# Replacing side chains in a minibinder against dihydrofolate reductase

A protein surface that mixes charged groups with exposed aromatic rings poses a chemical problem: a partner must cover the nonpolar patches while compensating polar groups for the water they lose. This site on bacterial dihydrofolate reductase presented such a mixture to a helical binder of 71 residues.

Target sequence: MILSLIYARSENHVIGRDGKLPWRLPEDFRHFKRTTLGHPIIMGRRTFEDHNAVLPGRTNIVLTRNPDFPFPGITARRTLDDALAPYRDTDEEVFIIGGAGLFAEAFPMADRVYETVVHAEVEGDVVLSAFDFSGWNHEVLMEHPVDERHEIGFTVTRRSRMSHE

Starting binder: PSYQERRLIKLEKIVKEAAREIKDKEELESAYETAYATYGSIMEGAKNDPKVFKRAEKRQDEVAEKLKALR

Predicted structure:
């Protein structure tokens, strides 16, 4: 199993405002879709309820203490460990997509982090504490300037632990 | 209102906002694809609630038409 985090943050570490991203960046959206399509995605219940979405082409896993709650098209699990258990002995790449608490819980066991840094400081109510990437590889996947569809430039990197090549 | 009815009302708002605010064709197409799948999930959860089921089905059909127009 490869455990991956994927998120976008501002320079001041904001990842959300009022249940949404504080920006609209079509090429970052395309990156998210392309990277996660065909893979399991894990999110907290609040993140699921904020987005109110079943993302097609992906196994949608929501963490909730009430796993008997019926969400057709949604797999409910009580804990991160329960959600990961079916994948531990597979070659699957599994994605954590939020929120901030789940990113923080998952980071110590993560193999990869896909980080979009939006080149601005923005106001928001969800902040993600910086992770320590000491000893990690990183690869710039995309640098996107401001253009007619992007009011803010951004950089996408993939960070990997050295032993997970 | 039931949980599925709350999902439905919120999704209708999300779709209306997406149609107004999203300018990128691929992003809008993906929003409608997601809405289509999510209305389907609501319908399956509301099989024993004909009012919610019918409303979700109508909205799903509307989104399918919007997808055809984009493609």
């Amino acid at each position: 199993m490869i455990l991956s985090l994927i998120y976008a943050r501002s320079e001041n570490h904001v990842i959300g405002r009022d249940g949404k991203l504080p920006w609209r960046l079509p090429e970052d959206f395309r990156h998210f879709k392309r990277t996660t399509l065909g893979h399991p995605i894990i999110m907290g219940r609040r993140t699921f309820e904020d987005h109110n979405a079943v993302l097609p082409g992906r196994t949608n896993i929501v963490l909730t203490r009430n796993p008997d709650f019926p969400f057709p098209g949604i797999t409910a699990r009580r804990t991160l460990d329960d959600a990961l258990a079916p994948y531990r002995d597979t070659d699957e790449e599994v994605f954590i997509i939020g929120g901030a608490g789940l990113f923080a819980e998952a980071f110590p066991m993560a193999d990869r982090v896909y980080e979009t840094v939006v080149h601005a400081e923005v106001e928001g109510d969800v902040v993600l504490s910086a992770f320590d990437f000491s000893g990690w590889n990183h690869e710039v996947l995309m640098e996107h300037p401001v253009d007619e569809r992007h009011e803010i430039g951004f950089t996408v990197t993939r960070r990997s632990r050295m032993s997970h090549e | 209102p039931s949980y599925q009815e709350r999902r439905l009302i919120k999704l209708e708002k999300i779709v209306k906002e997406a149609a107004r605010e999203i300018k990128d064709k691929e992003e809008l197409e993906s929003a409608y694809e997601t809405a289509y799948a999510t209305y389907g999930s609501i319908m399956e959860g509301a099989k024993n609630d004909p009012k919610v089921f019918k409303r979700a089905e109508k909205r799903q059909d509307e989104v399918a038409e919007k997808l055809k127009a984009l493609r």

All structures and binding outcomes here were computational estimates, and none was measured. Each mutant was built from, and compared with, the best binder so far, called the working design. Replacements always refer to the binder.

## Thr34Val

Thr34, in the binder's second helix, rested against target Ala53 and Pro56. The predicted effect of valine was negative. It kept Ala53 but exchanged Pro56 for Leu55. Since the two side chains are similar in size, threonine's hydroxyl or exact fit may have mattered. The starting binder remained the working design.

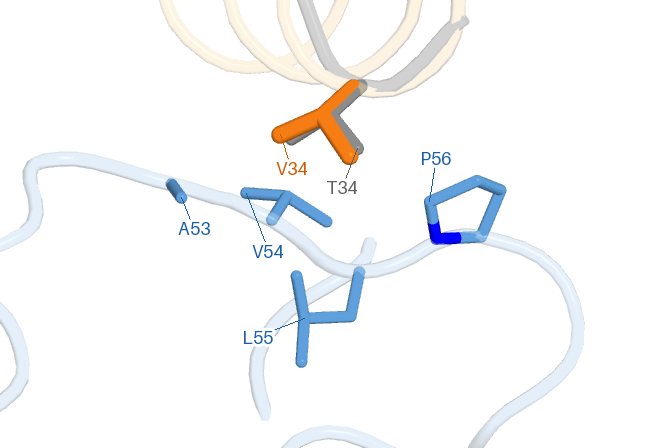
Thr34Val near target Ala53, Val54, Leu55 and Pro56, with the old side chain gray, the new one orange and target residues blue. Dashes in these pictures mark polar contacts in a single prediction; the discussion ignores those that don't recur across predictions.

## Glu17Lys and Asp24His

Glu17, in the first helix, formed a salt bridge with target Lys20, while Asp24, in the connecting loop, paired with target Arg149 and touched Pro26. The modelled interface deteriorated sharply. Lys17 found no lasting partner and His24 only grazed Arg149. Losing two ion pairs probably hurt, though their shares could not be separated.

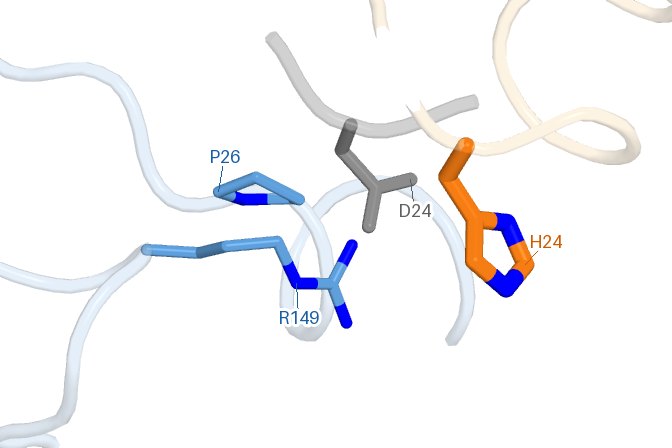
Asp24His with target Pro26 and Arg149.

## Lys10Pro

Lys10, in the first helix, hydrogen-bonded to the backbone of target Glu49 and lay against Asn52. This mutant was far inferior by the score, and no reliable binding geometry emerged. Proline lacks both lysine's amino group and a backbone NH, so it probably disturbed the helix as well as removing the bond.

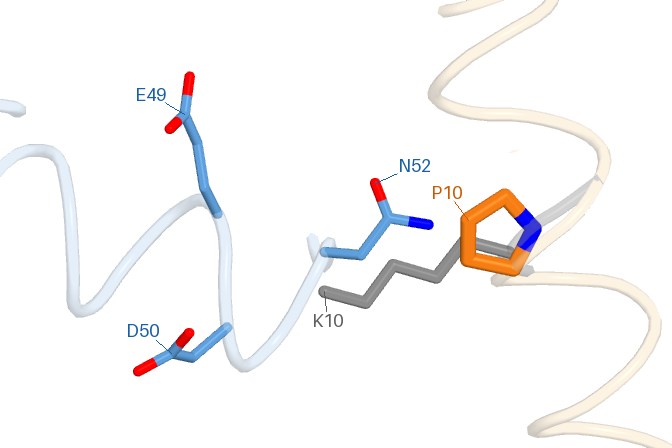
Lys10Pro, overlaid on the earlier design's pose, with target Glu49, Asp50 and Asn52.

## Ser41Met

From the second helix, Ser41 made a hydrogen bond to the backbone of target Pro72. With methionine, predicted affinity was much lower. The longer side chain reached target Val54, Phe71, Pro72 and Gly73, but the bond disappeared and contacts shifted along both helices. Extra bulk apparently displaced the binder.

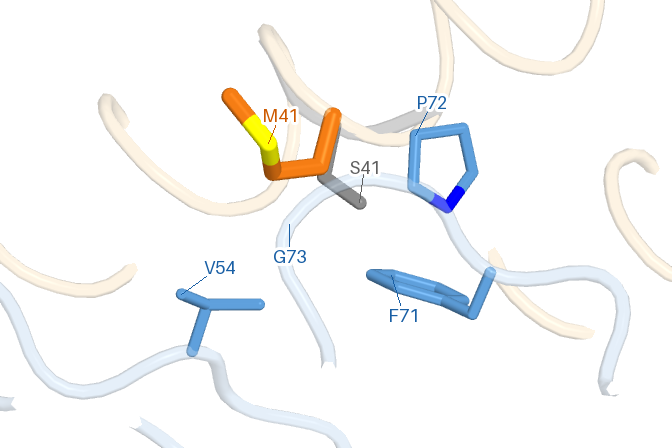
Ser41Met among target Val54, Phe71, Pro72 and Gly73.

## Glu21Asp and Glu44Arg

Glu21, in the first helix, was salt-bridged to target Arg24, and Glu44, in the second, leaned on target Pro72. Together the replacements had a negative predicted effect. Arg44 still met Pro72, whereas Asp21 scarcely reached Arg24. Aspartate is one methylene shorter, which plausibly explained the lost bridge, although neither replacement was tested alone.

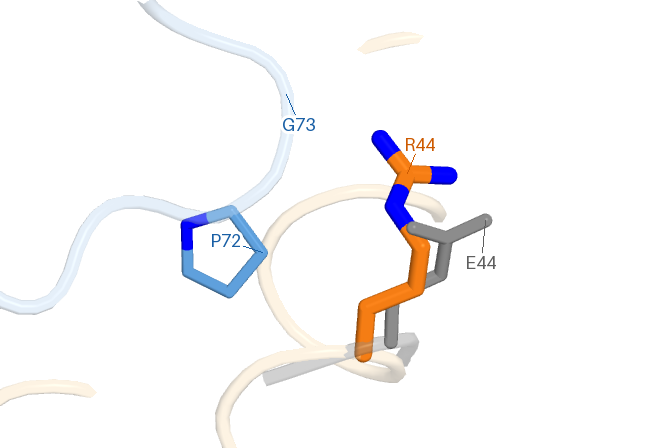
Glu44Arg beside target Pro72 and Gly73.

## Arg7Ile and Val15Ile

In the first helix, Arg7 lay against target Phe71 and had a backbone hydrogen bond with Asn52, while Val15 had no persistent target contact. Predicted affinity was essentially unchanged. Ile7 retained both interactions and also packed against Asn52, and Ile15 stayed clear of the target. Arginine's charge thus seemed dispensable here, but the pair was not adopted.

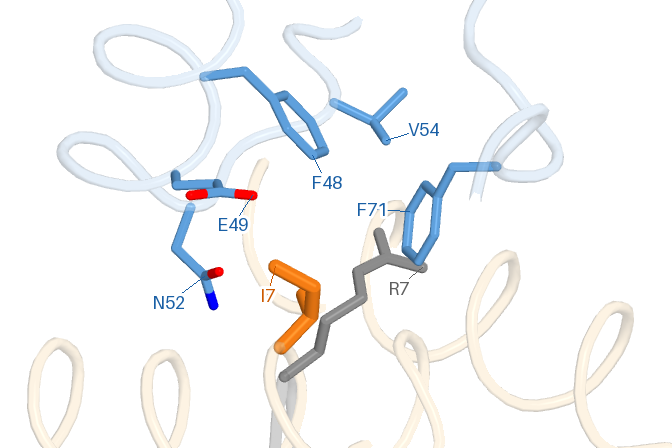
Arg7Ile with target Phe48, Glu49, Asn52, Val54 and Phe71.

## Glu21Lys

This replacement reversed the charge of the binder glutamate paired with target Arg24. The predicted effect was strongly negative. Lys21 made almost no contact with the arginine, as expected of like charges. Together with the aspartate mutant, this suggested a need for both negative charge and reach.

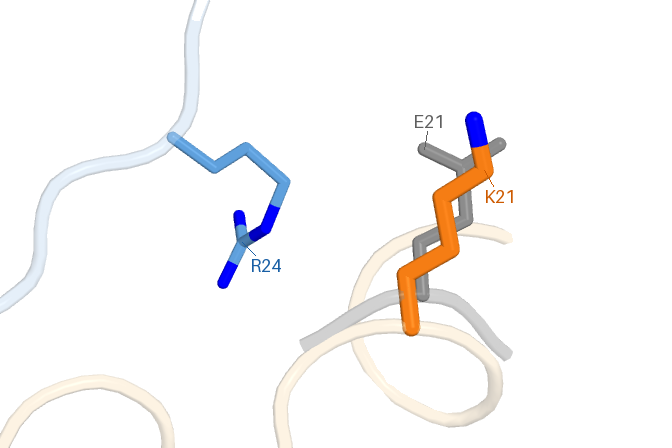
Glu21Lys and target Arg24.

## Glu26Ala and Glu44Tyr

Glu26, early in the second helix, packed and formed an ion pair with target Arg30, while Glu44 touched target Pro72. The double mutant was greatly inferior by the score. It could not be placed on the target with confidence. The missing carboxylate, the bulky new ring, or both could have been responsible.

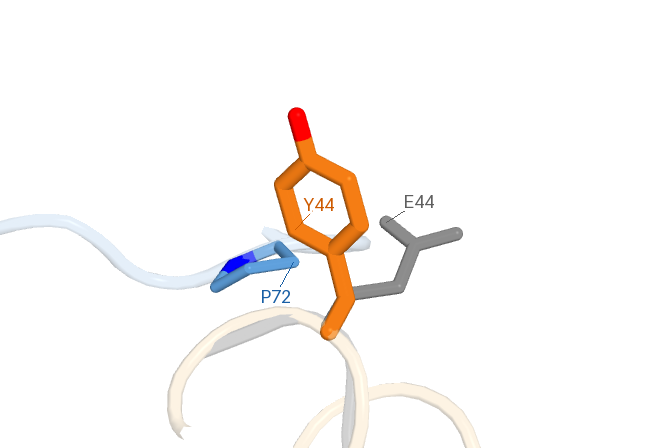
Glu44Tyr, superimposed on the earlier design's pose, beside target Pro72.

## Glu27Ile

Glu27, in the second helix, lay against target Arg24 and Phe29 and formed a salt bridge with that arginine. Predicted affinity was far lower with isoleucine, and the model gave no dependable pose. A branched hydrocarbon cannot balance arginine's charge, which was the likely difficulty.

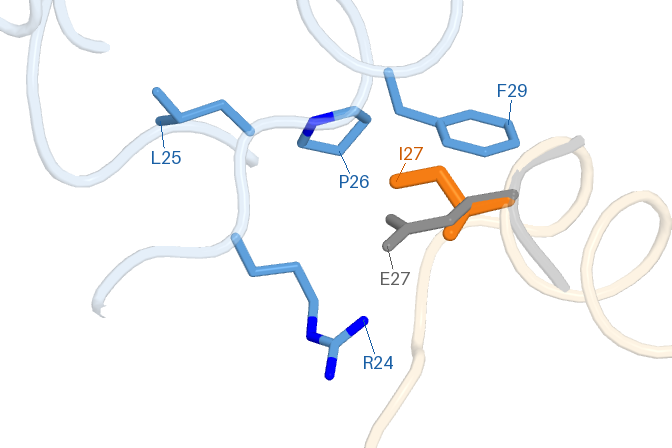
Glu27Ile, laid over the earlier design's pose, with target Arg24, Leu25, Pro26 and Phe29.

## Thr34Met

Here a long, flexible side chain replaced the threonine resting on target Ala53 and Pro56. The modelled interface deteriorated severely. Met34 left both partners for target Phe29, which binder Glu27 ceased to touch. Methionine seemed unable to settle into the space threonine had filled.

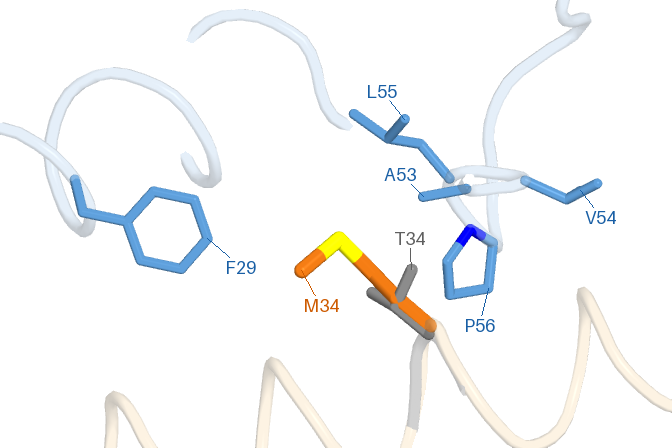
Thr34Met with target Phe29, Ala53, Val54, Leu55 and Pro56.

## Arg7Val and Glu44Arg

These replacements involved Arg7, which contacted target Asn52 and Phe71, and Glu44, which touched target Pro72. By the score, the mutant was about level with the working design. Val7 kept the backbone bond and packed against Asn52 and Phe71, and Arg44 stayed on Pro72. Neither contact appeared to need a particular charge. The starting binder still stood.

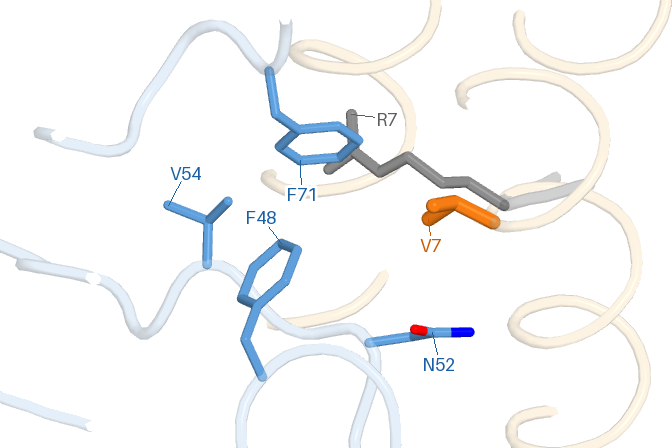
Arg7Val near target Phe48, Asn52, Val54 and Phe71.

## Thr34Phe

An aromatic ring took the place of threonine against target Ala53 and Pro56. Its predicted effect was heavily negative, with no trustworthy arrangement of the complex. Crowding was a reasonable inference, although valine had shown that size was not the only consideration.

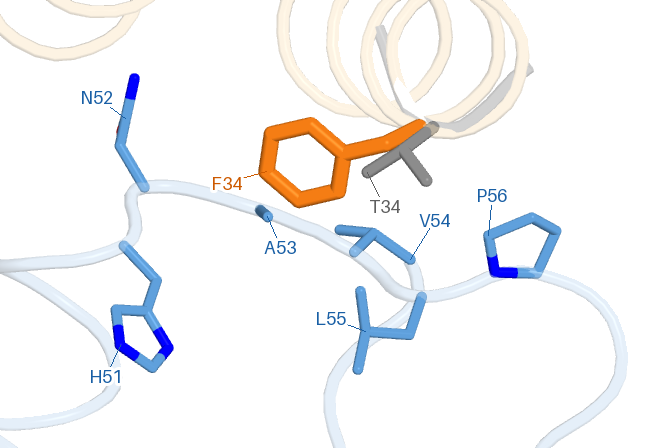
Thr34Phe, overlaid on the earlier design's pose, along the target stretch from His51 to Pro56.

## Ser30Asn and Glu33Ala

In the second helix, Ser30 touched target Phe29 and hydrogen-bonded to target Lys33, while binder Glu33 only brushed that lysine and Pro56. Predicted affinity was substantially lower. Asn30 kept the hydrogen bond but lost Phe29, as did binder Glu27, and Ala33 merely skimmed Pro56. The larger amide may have fitted poorly, but removing the neighboring acid could also have contributed.

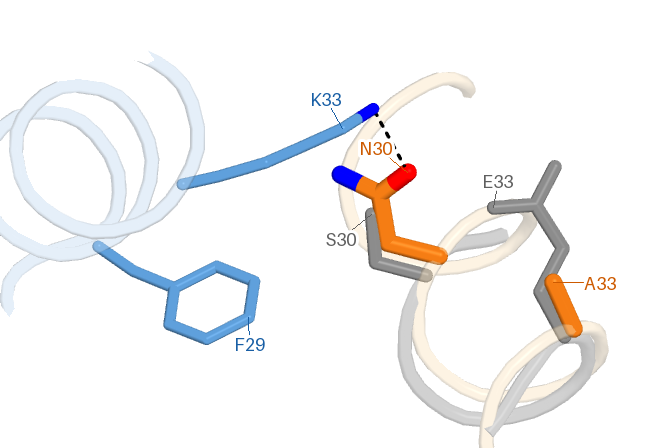
Ser30Asn and Glu33Ala with target Phe29 and Lys33.

## Ser30Glu

The serine contacting target Phe29 and Lys33 was next replaced alone. The resulting mutant was far inferior by the score. Glu30 retained Phe29 and gained a salt bridge to Lys33, yet binder Asp24 lost its packing on target Pro26, and binder Glu26 its packing on target Arg30. The ion pair apparently could not repay the cost of a larger side chain.

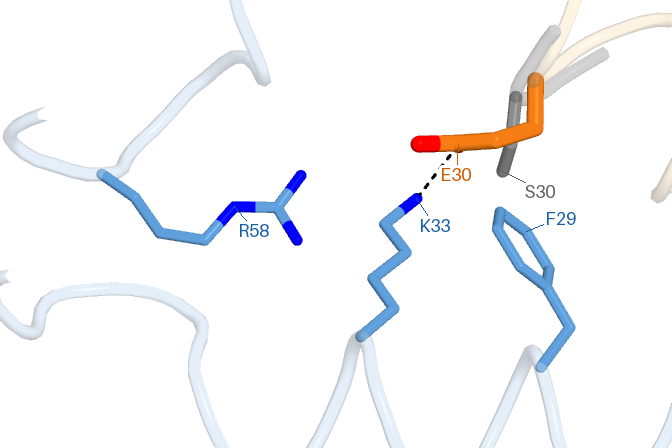
Ser30Glu with target Phe29, Lys33 and Arg58.

## Tyr3Phe and Gln4Met

At the start of the first helix, Tyr3 hydrogen-bonded to target Glu49 and packed against Phe69 and Phe71, while Gln4 hardly touched target Pro70. The modelled interface improved, and this mutant became the working design. Phe3 kept both aromatic partners without the hydrogen bond, and Met4 settled against Phe71. Binder Arg7, Lys10 and Thr38 also gained contacts. Better burial of Phe71 was a plausible cause, though this pair alone could not apportion credit.

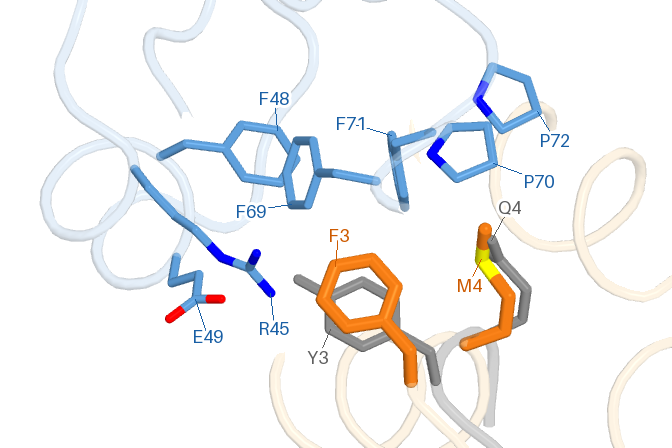
Tyr3Phe and Gln4Met with target Arg45, Phe48, Glu49, Phe69, Pro70, Phe71 and Pro72.

## Arg7His and Thr34Leu

Arg7 now hydrogen-bonded to target Asn52 and the Glu49 backbone, besides touching Phe71, and Thr34 still rested on target Ala53 and Pro56. Predicted affinity was lower for this pair. His7 lost the Glu49 bond, while Leu34 kept both of threonine's partners. Histidine's shorter reach or leucine's different fit might have been responsible, and neither was kept.

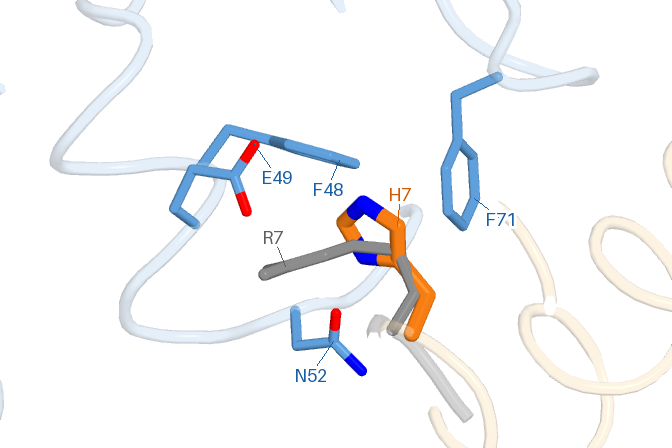
Arg7His with target Phe48, Glu49, Asn52 and Phe71.

## Lys10Asn and Thr38Ser

Lys10 bonded to the target's Glu49 backbone and touched Asp50 and Asn52. Thr38, in the second helix, bonded to the target's Val54 backbone and packed against Ala53 and Phe71. The modelled interface deteriorated greatly. Asn10 retained only Asn52, and Ser38 only its hydrogen bond. Both smaller side chains surrendered contacts, so either could have contributed.

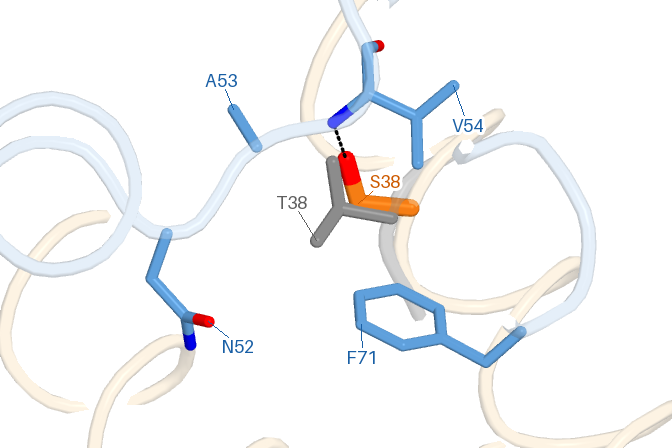
Thr38Ser with target Asn52, Ala53, Val54 and Phe71.

## Phe3Tyr

Phe3 lay against target Phe69 and Phe71, and this replacement restored its original hydroxyl while retaining Met4. The mutant was superior by the score and became the working design. Tyr3 gave up Phe71 but packed against Phe69 and Glu49, regaining the hydrogen bond to Glu49. With Met4 covering Phe71, the ring was presumably free to serve this polar partner.

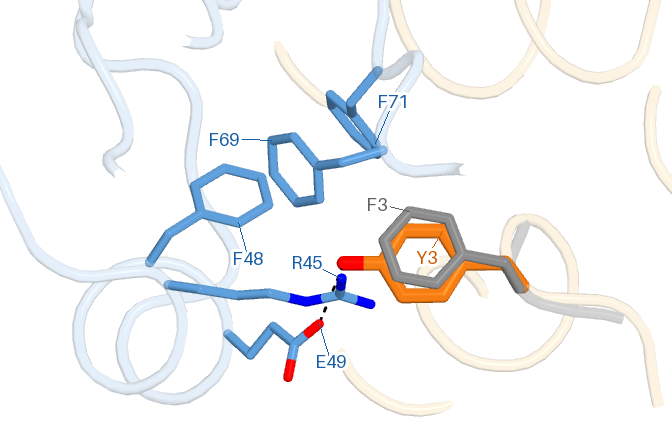
Phe3Tyr with target Arg45, Phe48, Glu49, Phe69 and Phe71.

## What the predictions favored

The Phe3Tyr mutant was the best design overall, with a confidently modelled interface and much higher predicted affinity than the start. It differed from the starting binder only by Gln4Met, which isolated that replacement as the source of the net gain.

Final binder: PSYMERRLIKLEKIVKEAAREIKDKEELESAYETAYATYGSIMEGAKNDPKVFKRAEKRQDEVAEKLKALR

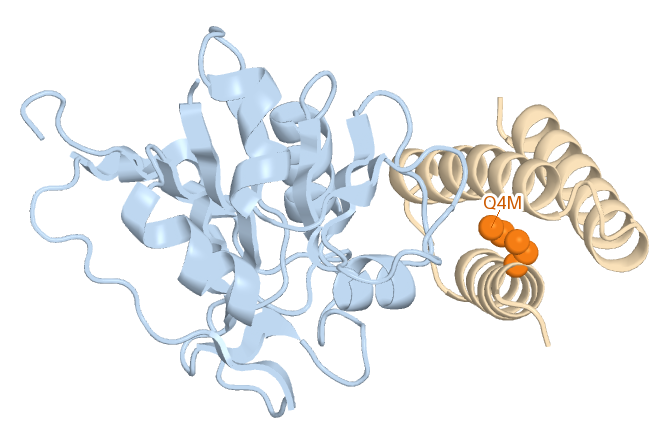
The final complex, with the target pale blue, the binder pale orange and the side chain that differs from the start as orange spheres.

At the target's aromatic patch, the predictions favored methionine at binder position 4 to cover Phe71, and tyrosine at position 3 to meet Phe69 and Glu49. Along the adjoining target surface, they favored retaining the binder's long Lys10 and its compact, hydroxyl-bearing Ser30, Thr34, Thr38 and Ser41, although the evidence for Thr38 came from a paired replacement.

Opposite the target's basic residues, the predictions favored acids, most clearly binder Glu21 and Glu27 facing Arg24. Binder Glu17, Asp24 and Glu26 were supported only by double mutants. Positions 7, 15 and 44 tolerated some replacements without predicted benefit. The changes to avoid were proline within the first helix, loss or reversal of the paired negative charges, and added bulk at binder positions 30, 34 and 41, even where it offered new contacts.